The target is a helicase associated domain-containing protein from an unclassified Prevotella, possibly a single domain of it. The site is mostly helical and rich in lysine and arginine, with some hydrophobic and acidic side chains among them.

Target sequence: MFSSEAMTQDEAWKKNYDEVMSFITENGRNLSKYNLEERRLYTWLKHNRKQMNQGLLKPEREVRFRELLAMAEQYKRKNQYE

The binder is an antibody Fv, numbered sequentially along each chain.

Starting design: VH: EVQLVESGGGLVQPGGSLRLSCAASEFSVSVYSMSWVRQAPGKGLEWVSVIFVLGSTDYADSVKGRFTISRDNSKNTLYLQMNSLRAEDTGVYYCARTLMGIFVYWGQGTLVTVSS VL: DIQMTQSPSSLSASVGDRVTITCQASQDVDEDLNWYQQKPGKAPKLLIFDTDTLMTGVPSRFSASGSGTDFTFTISSLQPEDIATYYCHQDGRYPLTFGQGTRLEIK

Co-folded model of the target and the binder:
């Protein structure tokens, strides 16, 4: 009971990764900090991007997170009247 | 350690062409976005182009239609093909490893001089 | 396109002084604002990203703040090795754009 409810740090990280990846894929856009329902995942994404830029992500997380960012980059906003 | 080494700069007349290379070590150019950023002598920084991990590209308006960014994953090298060069293209060209638009690692640059 | 305007264009200060550089965006860039240091003859170096987050190894005398269109970069106690040109840079929208730079010299 407690072991199944007490996710490991790696399991919790993977869950957030999957939720963010699903959000972007299903919605065809990036997360917004201005949407309260999206704020938790936005904060998780921001935190991990900071860790990656600072060289602080575990190597296996860096590989996965880089793949997530590659997906997210294609939705980065260009000039809106183009 | 991550290293980026640019080459291919030189003196060229207006209307000419050059191809810049950026050799990467300690990472694969296929798994990060890569950019070119230039700096005219005594001037500021100007983003030139990006190639994204998934292969799409983007360019500054000043170089669209004249410059092409590409990469060769087997040689772990980023390229910038520069055609129809103009005097205002003169500057030091840096390659940079890019993450969501942030230039985290930079090469030391290669000088391009377009003399009219 | 988003234009980035830095102030001042150049400044001289004494060792130990507090130095502040401002950067203004022509449109809201949220927190997508970064600061680079470029020493003479060298490539730029990322110091601060996402408005206020220091890269690993950057001294704590460097700090930054802001949001939206108005951003500041501060050196709390200027050191001789801080002679450089400093650039702000927005990554909120393509094309990516830089401020024109602020050249900092020691008196």
């Amino acid at each position: 009971m407690f072991s199944s409810e007490a996710m490991t740090q790696d399991e919790a990280w993977k869950k957030n990764y999957d939720e963010v990846m699903s959000f972007i894929t299903e919605n065809g856009r990036n997360l917004s900090k201005y949407n309260l329902e999206e704020r938790r995942l936005y904060t998780w994404l921001k935190h991990n991007r900071k860790q990656m830029n600072q060289g602080l992500l575990k190597p296996e997380r860096e590989v996965r997170f880089r793949e997530l960012l590659a997906m997210a980059e294609q939705y980065k906003r260009k000039n809106q009247y183009e | 350690e991550v290293q980026l080494v640019e080459s291919g700069g030189g003196l060229v007349q207006p209307g000419g062409s050059l191809r810049l290379s950026c050799a990467a070590s300690e990472f694969s150019v296929s798994v990060y976005s890569m950019s070119w950023v230039r700096q005219a002598p005594g001037k500021g920084l100007e983003w030139v182009s990006v190639i994204f991990v998934l292969g799409s590209t983007d360019y500054a308006d000043s170089v669209k239609g004249r410059f092409t960014i590409s990469r060769d994953n087997s040689k772990n090298t980023l390229y910038l093909q520069m055609n129809s060069l103009r005097a205002e293209d003169t500057g030091v060209y840096y390659c940079a490893r890019t993450l969501m638009g942030i230039f985290v690692y930079w090469g030391q640059g290669t000088l391009v001089t377009v003399s009219s | 396109d988003i234009q980035m305007t830095q102030s001042p264009s150049s400044l001289s200060a004494s060792v130990g002084d507090r130095v502040t550089i401002t950067c203004q965006a022509s449109q809201d860039v949220d927190e997508d604002l970064n600061w680079y240091q470029q020493k003479p003859g060298k490539a730029p170096k990322l110091l601060i990203f996402d408005t206020d987050t220091l890269m690993t190894g950057v001294p704590s005398r460097f700090s930054a703040s802001g949001s939206g269109t108005d951003f500041t970069f501060t050196i709390s106690s200027l050191q001789p090795e801080d002679i450089a040109t400093y650039y702000c840079h927005q990554d909120g929208r393509y094309p990516l754009t830089f401020g024109q730079g602020t050249r900092l010299e020691i008196k």

All structures and binding outcomes here are computed, not measured.

## Candidate 1

With heavy-chain Tyr32 to Glu, light-chain Asp50 to Thr and light-chain Thr53 to Gln, predicted recognition of the target is far poorer. No reliable pose emerges. Originally, Tyr32 hydrogen-bonds to target Glu62, Asp50 pairs with target Lys46 and Arg49, and Thr53 hydrogen-bonds to target Lys50. Losing the salt bridges or placing an acid near Glu62 could each hurt.

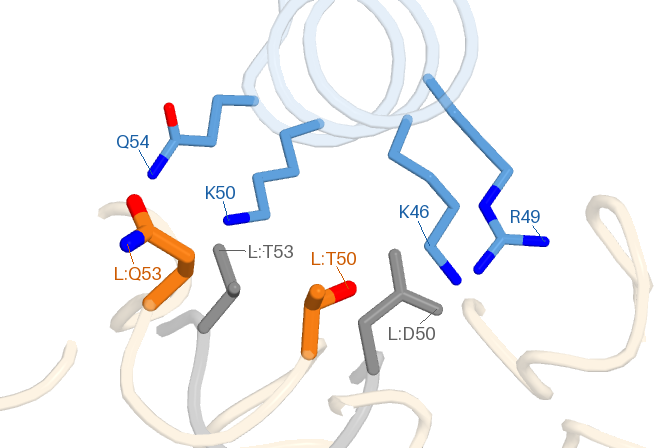
Light-chain Asp50 to Thr and Thr53 to Gln near target Lys46, Arg49, Lys50 and Gln54, with old side chains gray, new ones orange and target residues blue. Throughout, dashed lines are the polar contacts of just the one model drawn; a bond that most other predictions lack is treated as absent in the text.

## Candidate 2

As for heavy-chain Tyr32 to Trp, Ser33 to Asp and Phe52 to Trp, the binder is predicted to bind far worse. The model cannot place it confidently. Ser33 and Phe52 both originally touch target Glu73, so charge repulsion and crowding are plausible, though inseparable here.

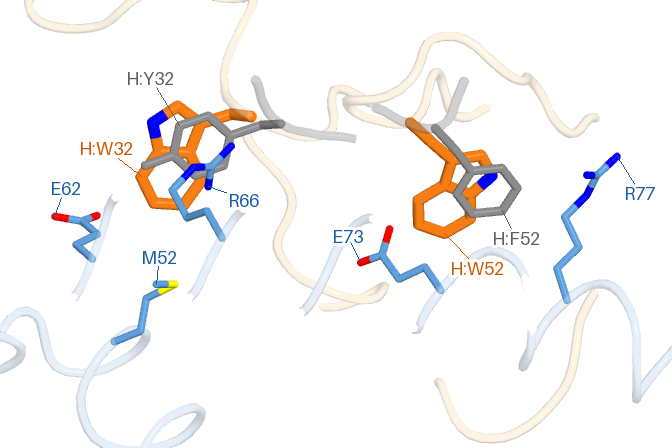
Heavy-chain Tyr32 to Trp and Phe52 to Trp, with target Met52, Glu62, Arg66, Glu73 and Arg77.

## Candidate 3

Here's what heavy-chain Val53 to Tyr does: it lowers predicted affinity. Either side chain rests against target Ala70. Contacts appear elsewhere with target Lys76 and Arg77, while light-chain Phe49 leaves target Gln54. The larger ring may shift the binder, but the contacts don't clearly explain the loss.

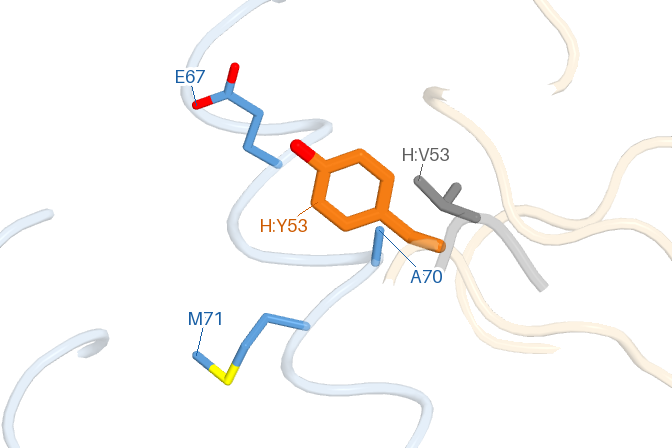
Heavy-chain Val53 to Tyr, with target Glu67, Ala70 and Met71.

## Candidate 4

The variant with heavy-chain Tyr32 to Trp, heavy-chain Ser33 to Arg and light-chain Thr53 to Leu is a far weaker predicted binder than the best design so far. Its pose is uncertain. Arginine might have complemented target Glu73, but all three substitutions replace a hydrogen-bonding hydroxyl with something bulkier, and none can be singled out.

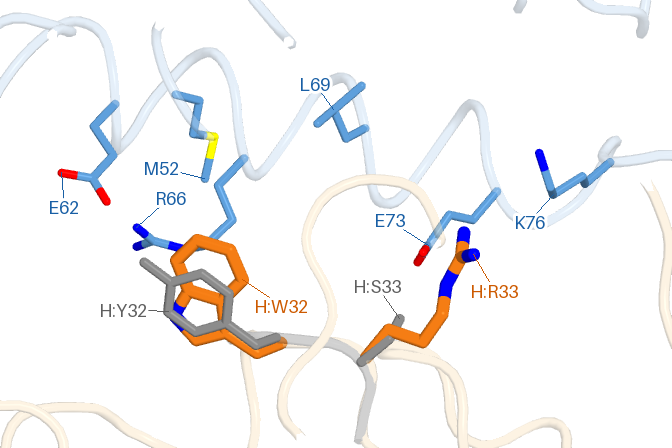
Heavy-chain Tyr32 to Trp and Ser33 to Arg, overlaid on the earlier pose, with target Met52, Glu62, Arg66, Leu69, Glu73 and Lys76.

## Candidate 5

If heavy-chain Leu99 to Phe is engineered in, the target is expected to find the binder a looser partner. This CDR-H3 leucine sits against target Met52 and Leu69. Phenylalanine also reaches target Arg49 and Asn53, but light-chain Met55 loses its hold on Asn53. The ring may be too bulky here.

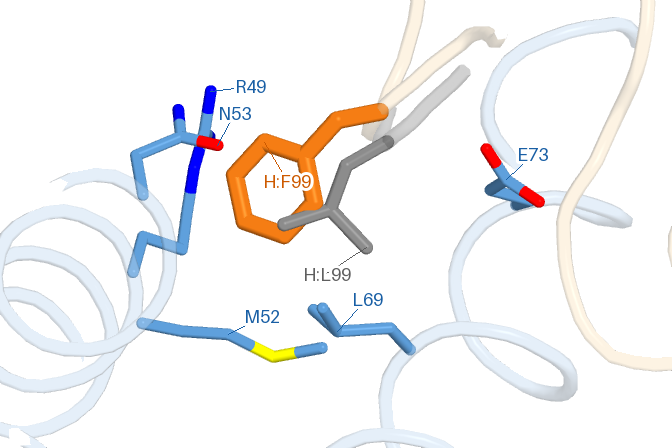
Heavy-chain Leu99 to Phe, with target Arg49, Met52, Asn53, Leu69 and Glu73.

## Candidate 6

The heavy-chain Phe52 to Leu substitution enhances predicted affinity. This CDR-H2 position still lies against target Glu73, whose backbone-mediated hydrogen bond to the heavy chain passes from Met100 to Val53. Met100 now bonds to target Lys76, and light-chain Asp30 to target Tyr34. A smaller side chain may let the loops settle better. Leu52 is carried forward.

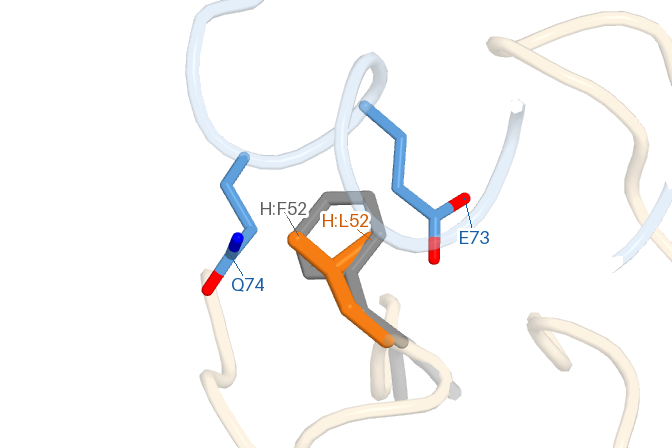
Heavy-chain Phe52 to Leu, with target Glu73 and Gln74.

## Candidate 7

In the heavy-chain Gly101 to Asp variant, predicted recognition is better. Glycine only grazes target Lys76, whereas aspartate forms a salt bridge with it, the likely source of the gain. Heavy-chain Leu52 and Thr57 also engage target Arg77, and light-chain Arg93 no longer sits close to that like charge. Asp101 is kept.

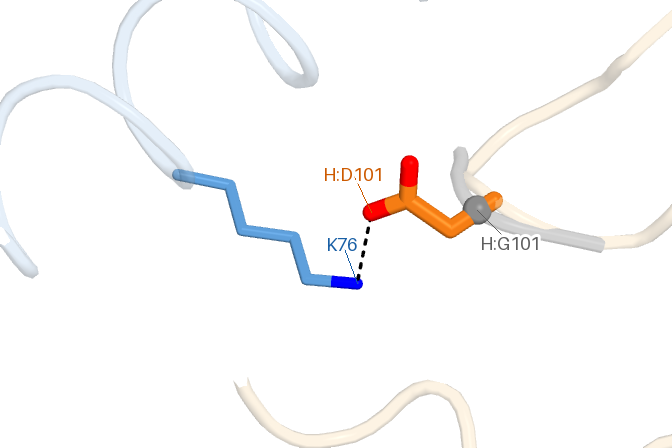
Heavy-chain Gly101 to Asp, with target Lys76.

## Candidate 8

As for heavy-chain Asp101 to Ser with light-chain Phe49 to Tyr and Arg93 to Gln, the binder ends up binding worse in the model. Serine gives up the bridge to target Lys76 for a backbone hydrogen bond with target Glu73. Framework Phe49 spans target Lys50, Asn53 and Gln54, but tyrosine keeps only Asn53. Position 93 is peripheral either way. Either loss could be responsible.

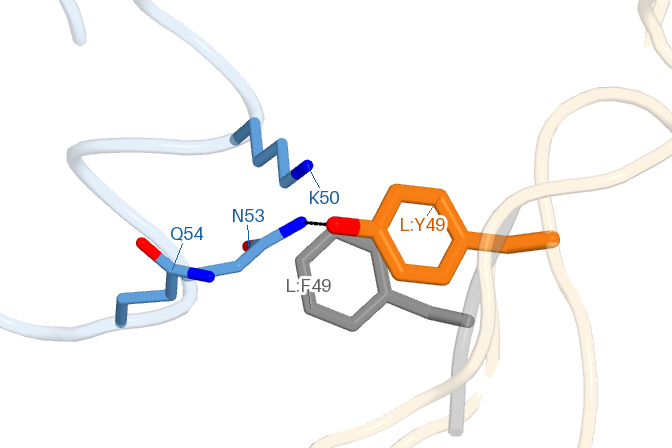
Light-chain Phe49 to Tyr, with target Lys50, Asn53 and Gln54.

## Candidate 9

Here's what heavy-chain Leu99 to Val does: it leaves predicted affinity about unchanged. Valine keeps target Met52 and trades target Leu69 for Arg49 and Asn53, apparently an even exchange. The best design so far retains leucine.

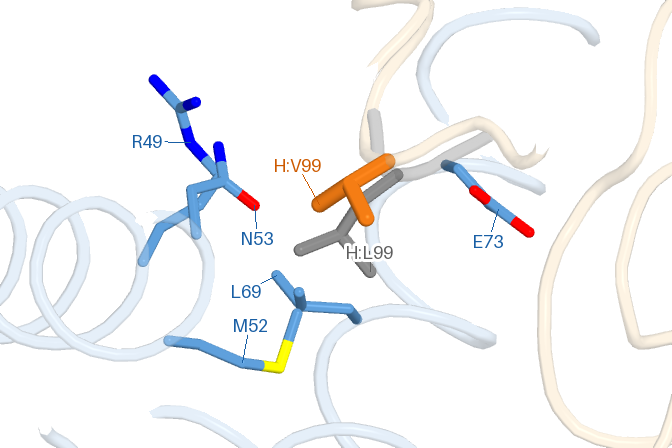
Heavy-chain Leu99 to Val, with target Arg49, Met52, Asn53, Leu69 and Glu73.

## Candidate 10

The variant combining heavy-chain Leu99 to Val with light-chain Glu31 to Asp and Gly92 to Gln is a stronger predicted binder than the best design so far. Val99 nestles against target Arg49 and Met52. The shorter acid at CDR-L1 position 31 switches its salt bridge from target Lys33 to Lys46, while position 92 still only brushes target Lys76. Valine alone was neutral, so the gain probably involves the light-chain changes, perhaps the new pairing. All three are carried forward.

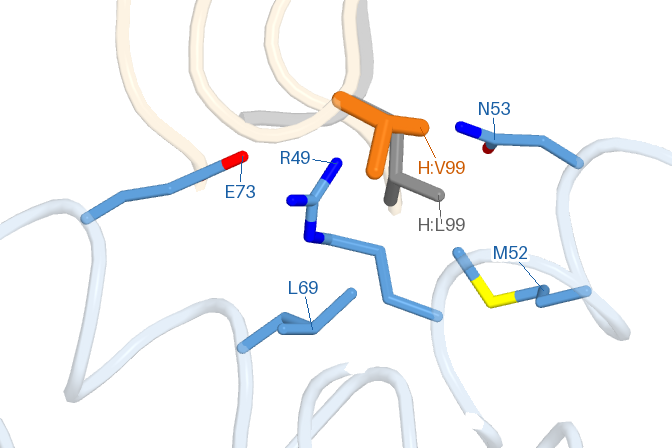
Heavy-chain Leu99 to Val in this combination, with target Arg49, Met52, Asn53, Leu69 and Glu73.

## Candidate 11

If heavy-chain Val99 to Glu is introduced, the target is expected to find the binder a far looser partner. Glutamate abandons target Arg49 and Met52 for a salt bridge with target Arg66. Heavy-chain Arg97 ends up near that same positive charge, and hydrogen bonds to target Glu62 and Glu73 disappear. The bridge apparently cannot repay the lost hydrophobic contact and disturbed neighbors.

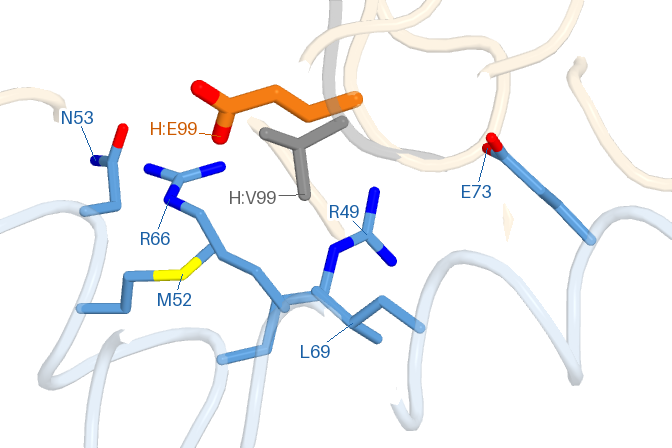
Heavy-chain Val99 to Glu, with target Arg49, Met52, Asn53, Arg66, Leu69 and Glu73.

## Candidate 12

The light-chain Leu54 to Phe substitution is roughly neutral for predicted affinity. This CDR-L2 residue hydrogen-bonds to target Gln54 through its backbone, which phenylalanine does equally well. Leucine stays.

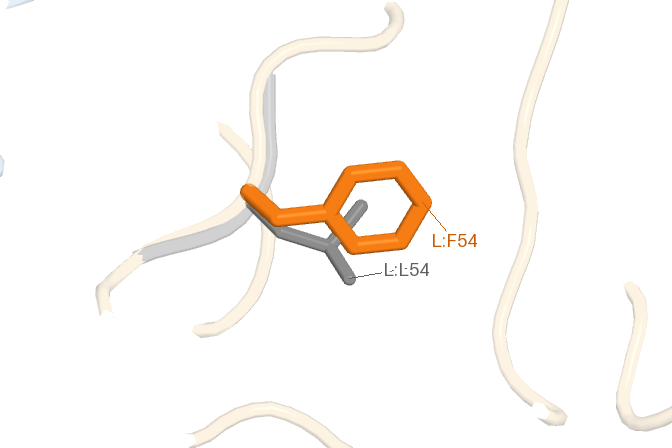
Light-chain Leu54 to Phe, with no target residue near enough to show.

## Candidate 13

In the light-chain Asp31 to Tyr variant, predicted recognition is far poorer. The salt bridge to target Lys46 gives way to a glancing approach to Lys33 and Lys46, and light-chain Asp50 stops packing against Lys46. These lysines seem to call for an acid here.

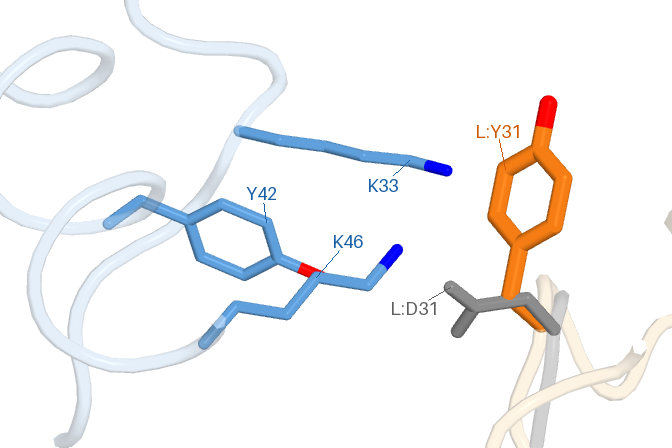
Light-chain Asp31 to Tyr, with target Lys33, Tyr42 and Lys46.

## Candidate 14

As for heavy-chain Thr57 to Leu and Asp101 to Asn with light-chain Thr56 to Asn, the binder is predicted to bind worse. Leu57 preserves the backbone bond to target Arg77, but Asn101 touches target Lys76 without a salt bridge, and Asn56 loses threonine's hydrogen bond to the target Gln54 backbone. Heavy-chain Asp58 also loses contacts with target Arg77 and Tyr81. The missing charge is one suspect among several.

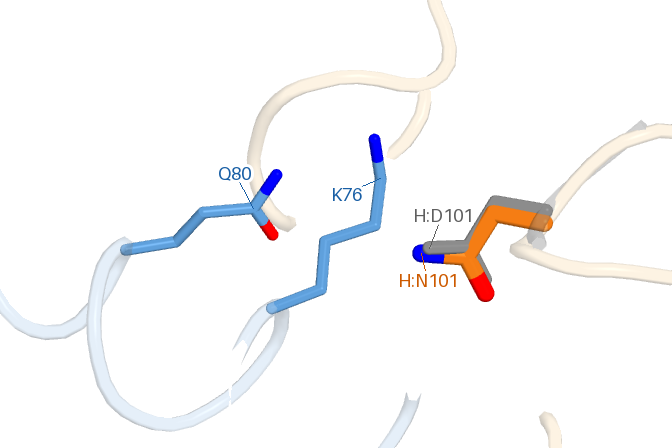
Heavy-chain Asp101 to Asn, with target Lys76 and Gln80.

## Candidate 15

Here's what heavy-chain Thr57 to Asp does: it keeps predicted affinity about the same. The bond to target Arg77 runs through the backbone and survives, and a new hydrogen bond from heavy-chain Ser56 to target Gln74 brings no evident benefit. Threonine stays.

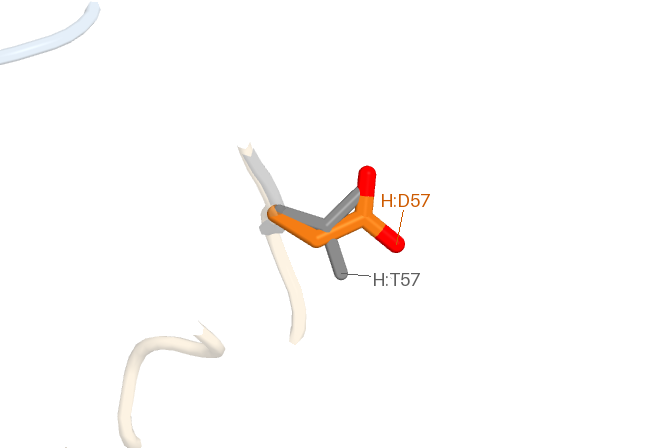
Heavy-chain Thr57 to Asp, with no target residue within drawing range.

## The final design and what the target wants

The overall best is candidate 10, carrying heavy-chain Leu52, Val99 and Asp101 and light-chain Asp31 and Gln92. It is predicted to bind far better than the starting design, with a confidently modelled interface.

Final design: VH: EVQLVESGGGLVQPGGSLRLSCAASEFSVSVYSMSWVRQAPGKGLEWVSVILVLGSTDYADSVKGRFTISRDNSKNTLYLQMNSLRAEDTGVYYCARTVMDIFVYWGQGTLVTVSS VL: DIQMTQSPSSLSASVGDRVTITCQASQDVDDDLNWYQQKPGKAPKLLIFDTDTLMTGVPSRFSASGSGTDFTFTISSLQPEDIATYYCHQDQRYPLTFGQGTRLEIK

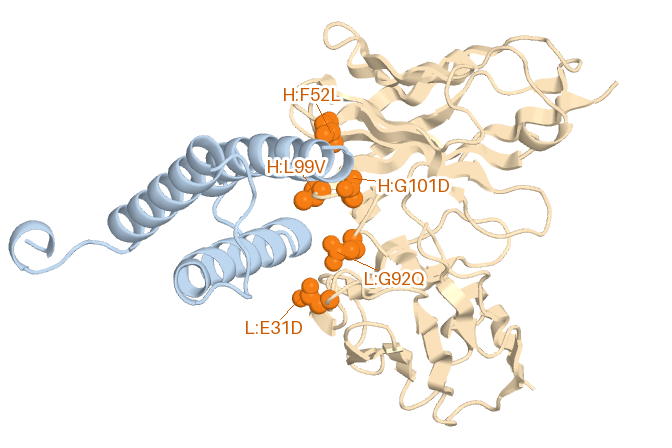
The final complex, target pale blue and binder pale orange, with side chains that differ from the start as orange spheres.

The predictions favor acids facing the target's basic residues, most clearly heavy-chain Asp101 at Lys76 and light-chain Asp31 at Lys46. Heavy-chain Asp58 and light-chain Asp30 and Asp50 extend the pattern to target Arg77, Lys33 and Arg49, though none is tested alone.

Along the target surface from Met52 to Glu73, they favor modest aliphatic side chains on the heavy chain: leucine at 52, valine at 53, and valine or leucine at 99, beside the broadly packed Met100. Aromatic rings at 52, 53 and 99 fare worse, as do an acid at 99 and tyrosine at light-chain 31.

Heavy-chain Tyr32 and Ser33 and light-chain Phe49, Thr53 and Thr56 look worth keeping, although they change only in groups that fare worse. Heavy-chain 57 and light-chain 54 bind through their backbones and tolerate the single substitutions tried, without predicted gain.